User: What chemical problem does this site on the Spiribacter halobius N-acetyltransferase pose for a nanobody?

Target: MNAAPSRNGPAPPAIIRRLWWSERGMIADHLLRLSPHDRYQRFGGHVSDATVTAHALRGDAFRRHFLGAFVDGALRGVAECALLDGLPPREAELAFSVERSSQGRGIGTELFRRMLVFARNRGVARVFILTLAGNRRMRHIAAKFHLAMEAQEGELEGRLQLVAPDYLSVLSEAMGEGGAWVQASVGSVRRVWPPSAHGERRD

Starting nanobody: EVKLVESGGGLVQPGGSLRLSCAASGSTFRIYTMGWYRQTPGKQRDLVADITSSGSTNYGDSVKGRFTISRDNTKNTVYLQMNSLKPEDTAVYYCYGQRPVRGDYWGQGTQVTVSS

Computed backbone of the complex, before any changes:
């Protein structure tokens, strides 16, 4: 019973699903596990453990929504969508974090893509991401999705207009959530359920 | 990093007026809820006023009708016009920005003193 050597072969896919209001403790734990550098990038500055915990546990189930990425049953990435106050068209701010052990595997890209579908299906017309200029992973995602970028004083604001929801966008979300359930229930990850209508795999 | 810099505090007589300003760095200002808290020694910070990115305002009960919050997104600045000042308005006034996904932001504070 010897551990297999570390390999560069295909990593098991992340299972991405909504995180619910009762799971905010898990979100806090994820954010607290971020390296100091990744925490700084995620929050745009130095923040204490207490501040991170308060952020994760802050109530507002109607305006704050989360997707989690699970690798081998452990939460390793989180996307946050916060609906901004104001009159229509509805706007949202997005933020993402992926733990170091799971970085470089396209998880951040998939969290972003799934969160765009989520936001679109809830009538969000525009999304923003705010990142430090040195955050190469976030800049890569912003470029991949063609966000309109504006730079100022070490920060970048990415903006994206979303199209109205349609049958395929709703189906994509439903099939993505259903796929996560099937994978969790049977423990199988060798062959991911055929891609939903939300399309191509990206790594 | 984004920074908040307050100005406009000082000494004023009861019944007087002051205008506080808070300048924020960066283009991100326009999507934040901005506002003011105040604190007297030994007490928790109390909400004075806030204003959302869309311009919706909220005021603490003790300042309604006397204070007006406004913002100028072209200058990345939020203002607090304080009229009919009373001695109980004496406090350190902190600018804050509520960042939906990145946590709250606070200035260093500016002293407002209302006395004869």
């Amino acid at each position: 019973m010897n551990a297999a050597p570390s390999r560069n072969g295909p990593a098991p896919p992340a299972i991405i699903r909504r995180l619910w209001w009762s799971e905010r403790g898990m979100i806090a734990d994820h954010l607290l596990r971020l390296s100091p550098h990744d925490r700084y990038q995620r929050f745009g500055g130095h923040v204490s453990d207490a501040t991170v915990t308060a952020h994760a546990l802050r109530g507002d189930a109607f305006r704050r929504h989360f997707l989690g990425a699970f690798v081998d049953g452990a939460l390793r990435g989180v996307a946050e969508c916060a609906l901004l106050d104001g009159l229509p068209p509805r706007e949202a701010e997005l933020a993402f974090s992926v733990e170091r052990s799971s970085q470089g595997r396209g998880i951040g890209t998939e969290l972003f893509r799934r969160m765009l579908v989520f936001a679109r299906n809830r009538g969000v017309a525009r999304v923003f991401i705010l990142t430090l200029a040195g955050n190469r992973r976030m800049r890569h995602i912003a470029a991949k999705f063609h966000l309109a970028m504006e730079a100022q004083e070490g920060e970048l604001e990415g903006r994206l207009q979303l199209v109205a929801p349609d049958y395929l966008s709703v189906l994509s979300e439903a099939m993505g959530e259903g796929g996560a359930w099937v994978q969790a229930s049977v423990g199988s990850v060798r062959r991911v359920w055929p891609p939903s209508a939300h399309g191509e795999r990206r790594d | 990093e984004v920074k908040l810099v307050e100005s406009g505090g000082g000494l004023v007589q009861p019944g007087g007026s002051l205008r506080l300003s808070c300048a924020a760095s960066g283009s991100t200002f326009r999507i934040y809820t901005m506002g003011w808290y105040r604190q007297t020694p030994g007490k928790q910070r109390d909400l004075v006023a806030d204003i959302t990115s869309s311009g919706s305002t909220n005021y603490g009960d003790s300042v309604k009708g006397r204070f007006t919050i406004s913002r100028d997104n072209t200058k990345n600045t939020v203002y607090l016009q304080m009229n009919s000042l009373k001695p109980e308005d004496t406090a350190v006034y902190y600018c804050y920005g509520q960042r939906p996904v990145r946590g709250d932001y606070w200035g260093q504070g500016t002293q407002v003193t209302v006395s004869s």

Expert: It mixes acidic side chains, arginines and hydrophobic patches, so a binder must pair charges and cover greasy surface without stranding polar groups. Structures and outcomes here are all computed predictions, with no laboratory measurement. Numbering is sequential along each chain, not an antibody scheme. Each trial makes swaps in the reference, the best binder so far.

User: The first trial is G26H+S54Q. Gly26 in CDR1 grazes the target's Gln152 and Glu153; Ser54 in CDR2 rests on its Gly86. Would this compromise the hold?

Expert: Unlikely; the predicted hold stays about the same, and the reference stands. His26 hydrogen-bonds to the target's Gln152 backbone and Gln54 still meets Gly86, but binder Thr52 leaves the target's Asp85. Gains and losses may cancel.

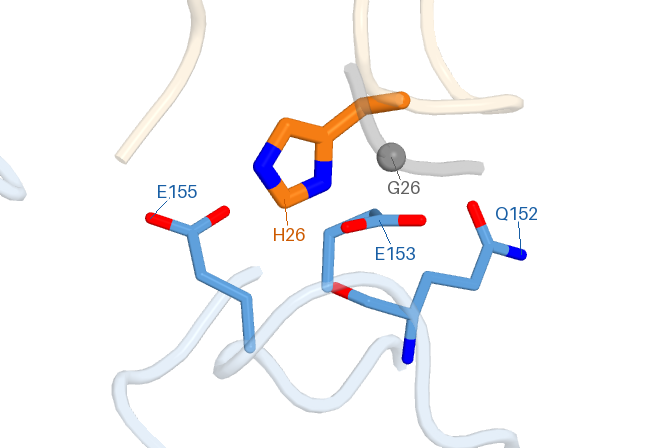
G26H beside the target's Gln152, Glu153 and Glu155, with the old side chain gray, the new orange and target residues blue. The close-ups each come from a single predicted structure, whose polar contacts are dashed; the text follows the consensus of the predictions, so the two can differ.

User: Ile31 in CDR1 lies against the target's Leu84 and Phe128. Val101 in CDR3 nestles among its Glu80, Glu93 and Ala95, with a backbone bond to Arg42. What is the expected effect of I31K+V101K?

Expert: Expected to diminish binding greatly, so both are dropped. No reliable pose emerges. Lysine may suit neither the greasy patch nor the close-fitting pocket, despite the nearby glutamates.

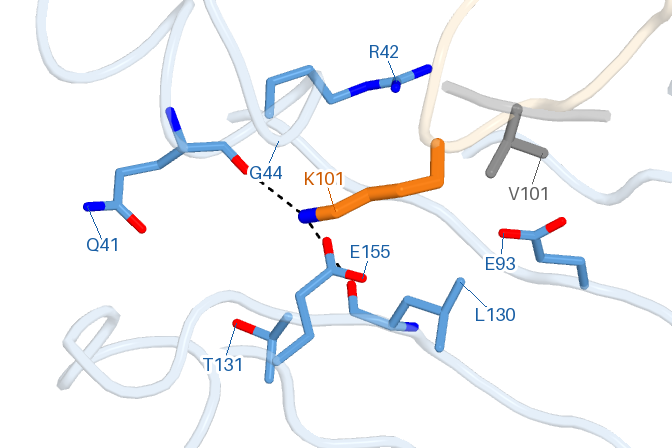
V101K with target residues including Arg42, Glu93 and Leu130.

User: Arg99 in CDR3 hydrogen-bonds to the target's Phe43 backbone, and Val101 occupies that pocket. How does R99S+V101F fare?

Expert: It is predicted to fare worse, and is discarded. Ser99 loses the bond. Phe101 touches more of the pocket, but binder Pro100 leaves the target's Leu84. The ring may displace the loop, or the lost bond may be responsible.

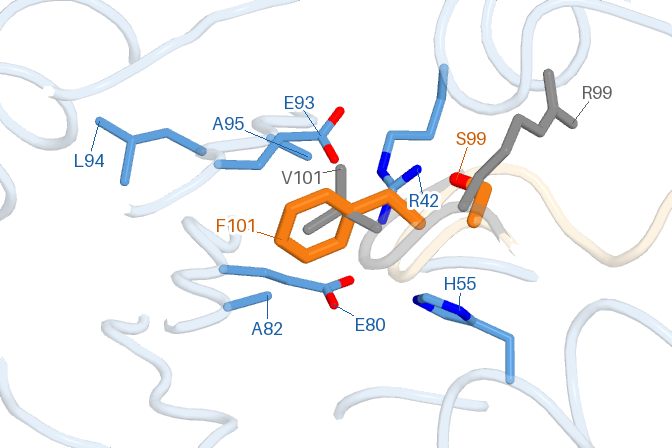
R99S+V101F with the target's Arg42, Glu80, Glu93 and Ala95.

User: Asp104 in CDR3 has no lasting contact, and Val101 sits as before. True or false: with V101T+D104E, the binder binds less well.

Expert: False; it is predicted to bind better and becomes the reference. Thr101 keeps valine's packing and adds hydrogen bonds to the target's Glu93 and His55. Glu104 makes no lasting contact, so the likelier cause is a hydroxyl on a valine-sized side chain, though neither swap is tested alone.

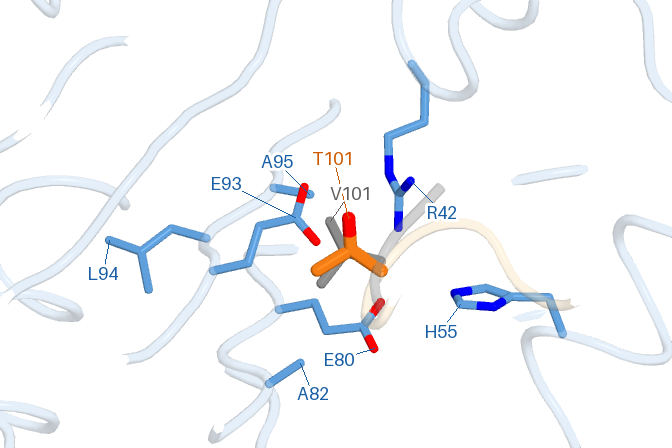
V101T with the target's Arg42, His55, Glu80 and Glu93.

User: Thr28 in CDR1 leans on the target's Leu130, and Ser53 in CDR2 skims its Leu84 and Asp85. How would you characterise the impact of T28V+S53T on the bound state?

Expert: The modelled bound state is stabilised, and both carry forward. Val28 touches the target's Leu130 and Gln152, Thr53 hydrogen-bonds to its Asp85, and binder Gln98 gains a bond to its Arg58. Greasier packing and new polar bonds could both contribute.

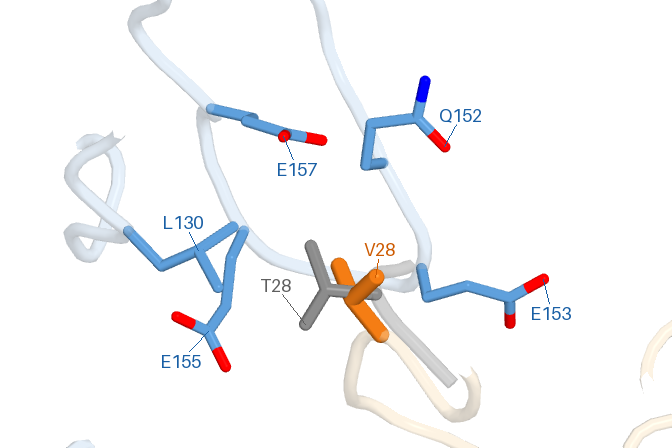
T28V with the target's Leu130 and Gln152.

User: With Val28 on that leucine and Thr101 bonded in the pocket, will V28N+T101K let the binder engage more strongly?

Expert: No, far less strongly by prediction, so the reference stays. No dependable pose forms. Lys101 again accompanies a collapse, suggesting it fits poorly, though polar Asn28 may share the blame.

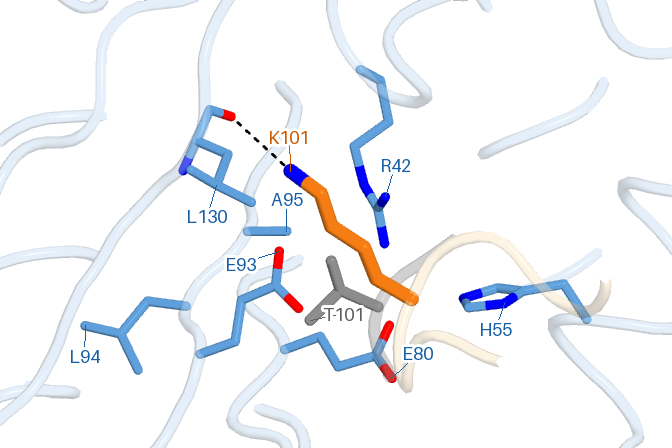
T101K with the target's Glu80, Glu93 and Ala95.

User: Gly103 in CDR3 bonds through its backbone to the target's His55, which Thr101 also engages. Would T101R+G103T compromise the hold?

Expert: Yes, likely severely, and neither is kept. Again the binder cannot be placed with confidence. Arginine may be too long for the pocket, and threonine may hinder a turn that glycine allows.

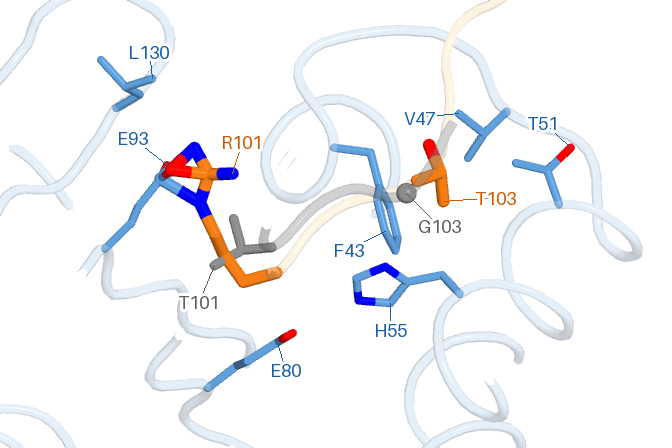
T101R+G103T with the target's His55, Glu80 and Glu93.

User: Ile31 now touches the target's Phe128, and Tyr105 brushes its Phe43. What is the expected effect of I31L+Y105W?

Expert: Expected to diminish binding; the reference remains. Leu31 moves to the target's Leu84, Trp105 finds no stable partner, and CDR3 loses polar links to the target's Arg58, Glu93 and His55. Either change of shape might unsettle that loop.

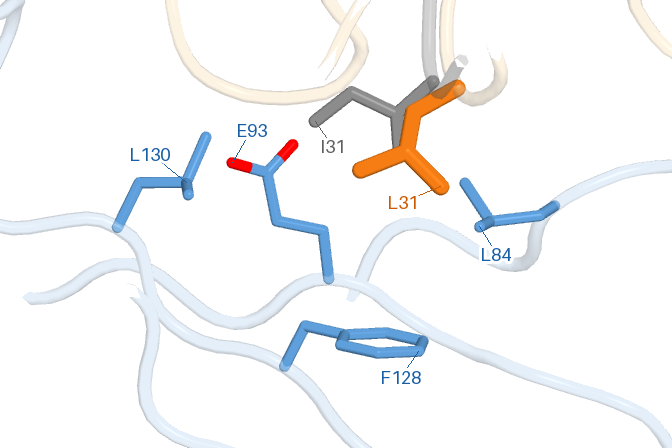
I31L with the target's Leu84 and Phe128.

User: Thr53 and Ser54 both hydrogen-bond to the target's Asp85. How does T53R+S54T fare against the reference?

Expert: It fares worse in the prediction and is set aside. Neither new residue holds the target, the pose shifts, and binder Val28 and Ile31 lose their packing. Arginine forms no salt bridge with Asp85, perhaps because it overshoots a partner that a short hydroxyl reaches.

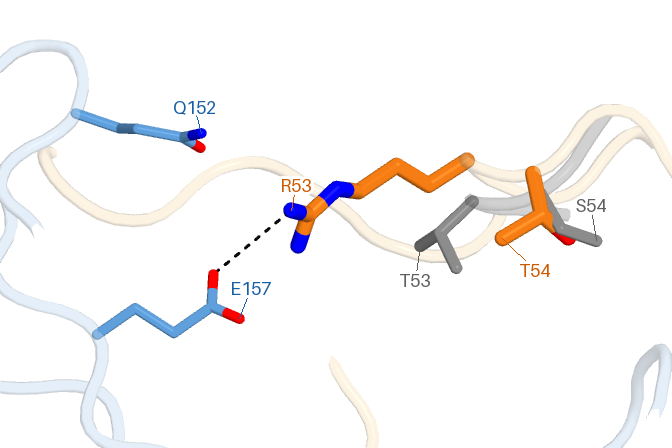
T53R+S54T with the target's Gln152 and Glu157, the old binder laid onto the new pose.

User: Pro100's backbone bonds to the target's Arg58, and Thr101 fills the pocket. True or false: P100Q+T101S binds less well than the reference.

Expert: True, it is predicted to bind less well, so it is dropped. Gln100 keeps the backbone bond and reaches the target's Arg63. Ser101 still bonds to its Glu93 but loses the packing. Threonine's methyl, proline's rigidity or both probably matter.

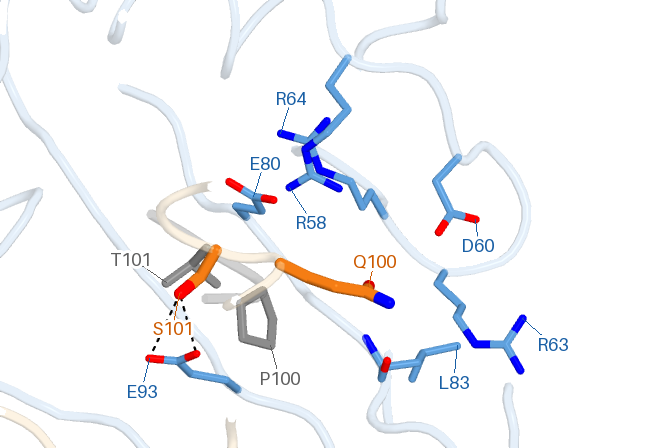
P100Q+T101S with the target's Arg58, Arg63, Glu80 and Glu93.

User: Thr52 in CDR2 touches and hydrogen-bonds to the target's Asp85, while Glu104 grazes its Thr51. What is the impact of T52A+E104Q on the bound state?

Expert: The modelled bound state is about as stable, and the reference is retained. Ala52 still touches Asp85 without the bond, and Gln104 has no regular partner. That hydroxyl and that charge seem dispensable in this pose.

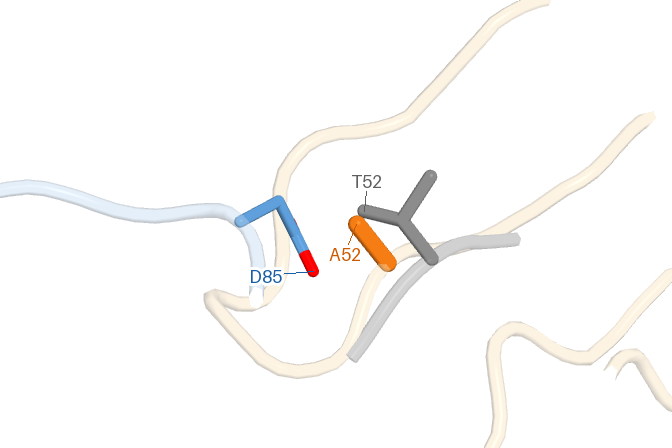
T52A with the target's Asp85.

User: Arg99 now forms salt bridges with the target's Glu93 and Glu155. Arg102 in CDR3 also pairs with Glu155, touches Phe43 and bonds to the Leu130 backbone. Will R99Q+R102K let the binder engage more strongly?

Expert: Yes, more strongly by prediction, making it the reference. Gln99 only skims the target's Arg58, while Lys102 takes over Glu93 and stays against Phe43, despite lying near positive Arg42. The pose shifts: binder Val28 and Ile31 lose earlier contacts, but framework Glu1 bonds to the target's His46, Ser48 and Thr51. The gain may come from this reseating.

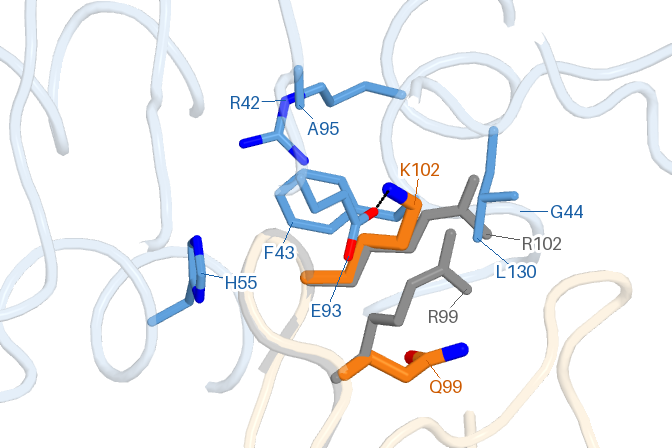
R99Q+R102K with the target's Arg42, Phe43 and Glu93.

User: In CDR1, Phe29 lies among the target's Phe43, Leu130 and Leu132, and Arg30 pairs with its Glu155 and Glu157. Would F29Q+R30Y compromise the hold?

Expert: Yes, likely by a wide margin, so both are rejected. Gln29 contacts only the target's Glu155, Tyr30 packs without salt bridges, and binder Glu1 loses its bonds. An aromatic anchor and a charge pairing vanish together, and either could explain the drop.

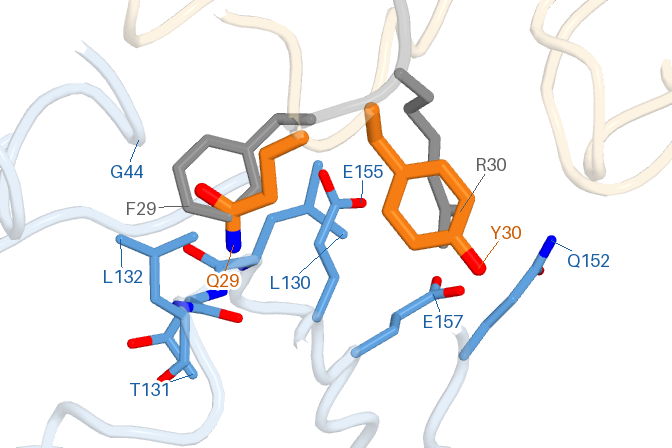
F29Q+R30Y with the target's Leu130, Leu132, Glu155 and Glu157.

User: Ser27 in CDR1 brushes the target's Phe43 and Gly44; Pro100 bonds to its Arg58 and rests on Leu84. What is the expected effect of S27I+P100L?

Expert: Expected to diminish binding sharply; neither carries forward. Ile27 only grazes the target's Glu153, and Leu100 trades Leu84 for Arg63 and Ala82. The pose moves and binder Glu1 loses its bonds. Proline may brace CDR3, though bulk at 27 could also interfere.

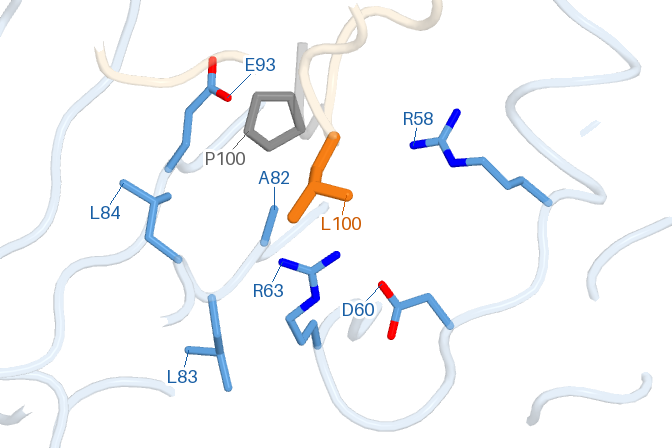
P100L with the target's Arg58, Arg63, Ala82 and Leu84.

User: Ser27 still has only those light contacts, and Tyr32 in CDR1 lies on the target's Leu84. How does S27D+Y32H fare?

Expert: It is predicted to fare worse, leaving the reference unchanged. His32 keeps Leu84, but Asp27 finds no partner. Binder Glu1 and Val28 lose backbone bonds, and Arg30 loses its salt bridge to the target's Glu155. Added negative charge near that acidic stretch may disturb CDR1.

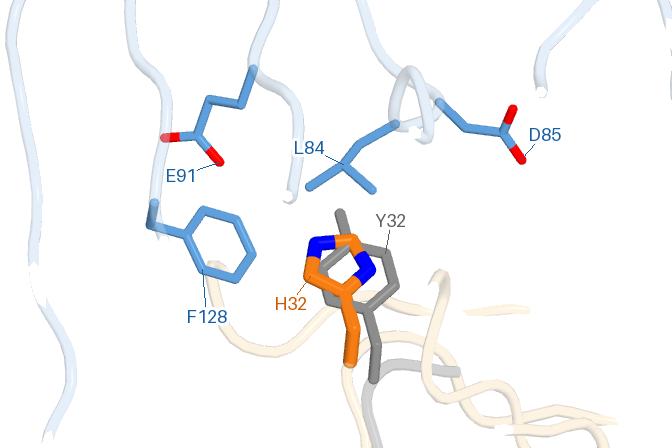
Y32H with the target's Leu84, Asp85 and Phe128.

User: Which design is best overall?

Expert: The one carrying T28V+S53T+R99Q+V101T+R102K+D104E. It is predicted to bind far better than the start, with moderate confidence in the interface.

Final nanobody: EVKLVESGGGLVQPGGSLRLSCAASGSVFRIYTMGWYRQTPGKQRDLVADITTSGSTNYGDSVKGRFTISRDNTKNTVYLQMNSLKPEDTAVYYCYGQQPTKGEYWGQGTQVTVSS

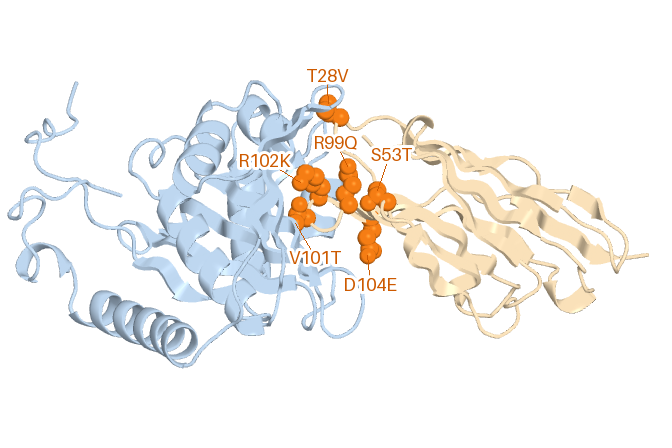
The final complex, target pale blue and binder pale orange, with side chains that differ from the start as orange spheres.

User: What does this target want from a binder?

Expert: In CDR3, the predictions favor a compact, branched threonine at 101, packing among the target's Glu80, Glu93 and Ala95 and hydrogen-bonding to Glu93. Around it they favor Pro100 against the target's Arg58 and Leu84, and Lys102 paired with Glu93. Glu104 ends up paired with Arg58.

In CDR1, they favor hydrophobic Val28 and aromatic Phe29 near the target's Leu132, positive Arg30 facing its Glu155 and Glu157, and Tyr32 on its Leu84. Framework Glu1 adds hydrogen bonds at the edge.

They disfavor long positive or bulky residues at 101, replacing Pro100, stripping Phe29 and Arg30, and bulk or negative charge at 27. Since every swap comes paired, these single-position preferences remain inferences.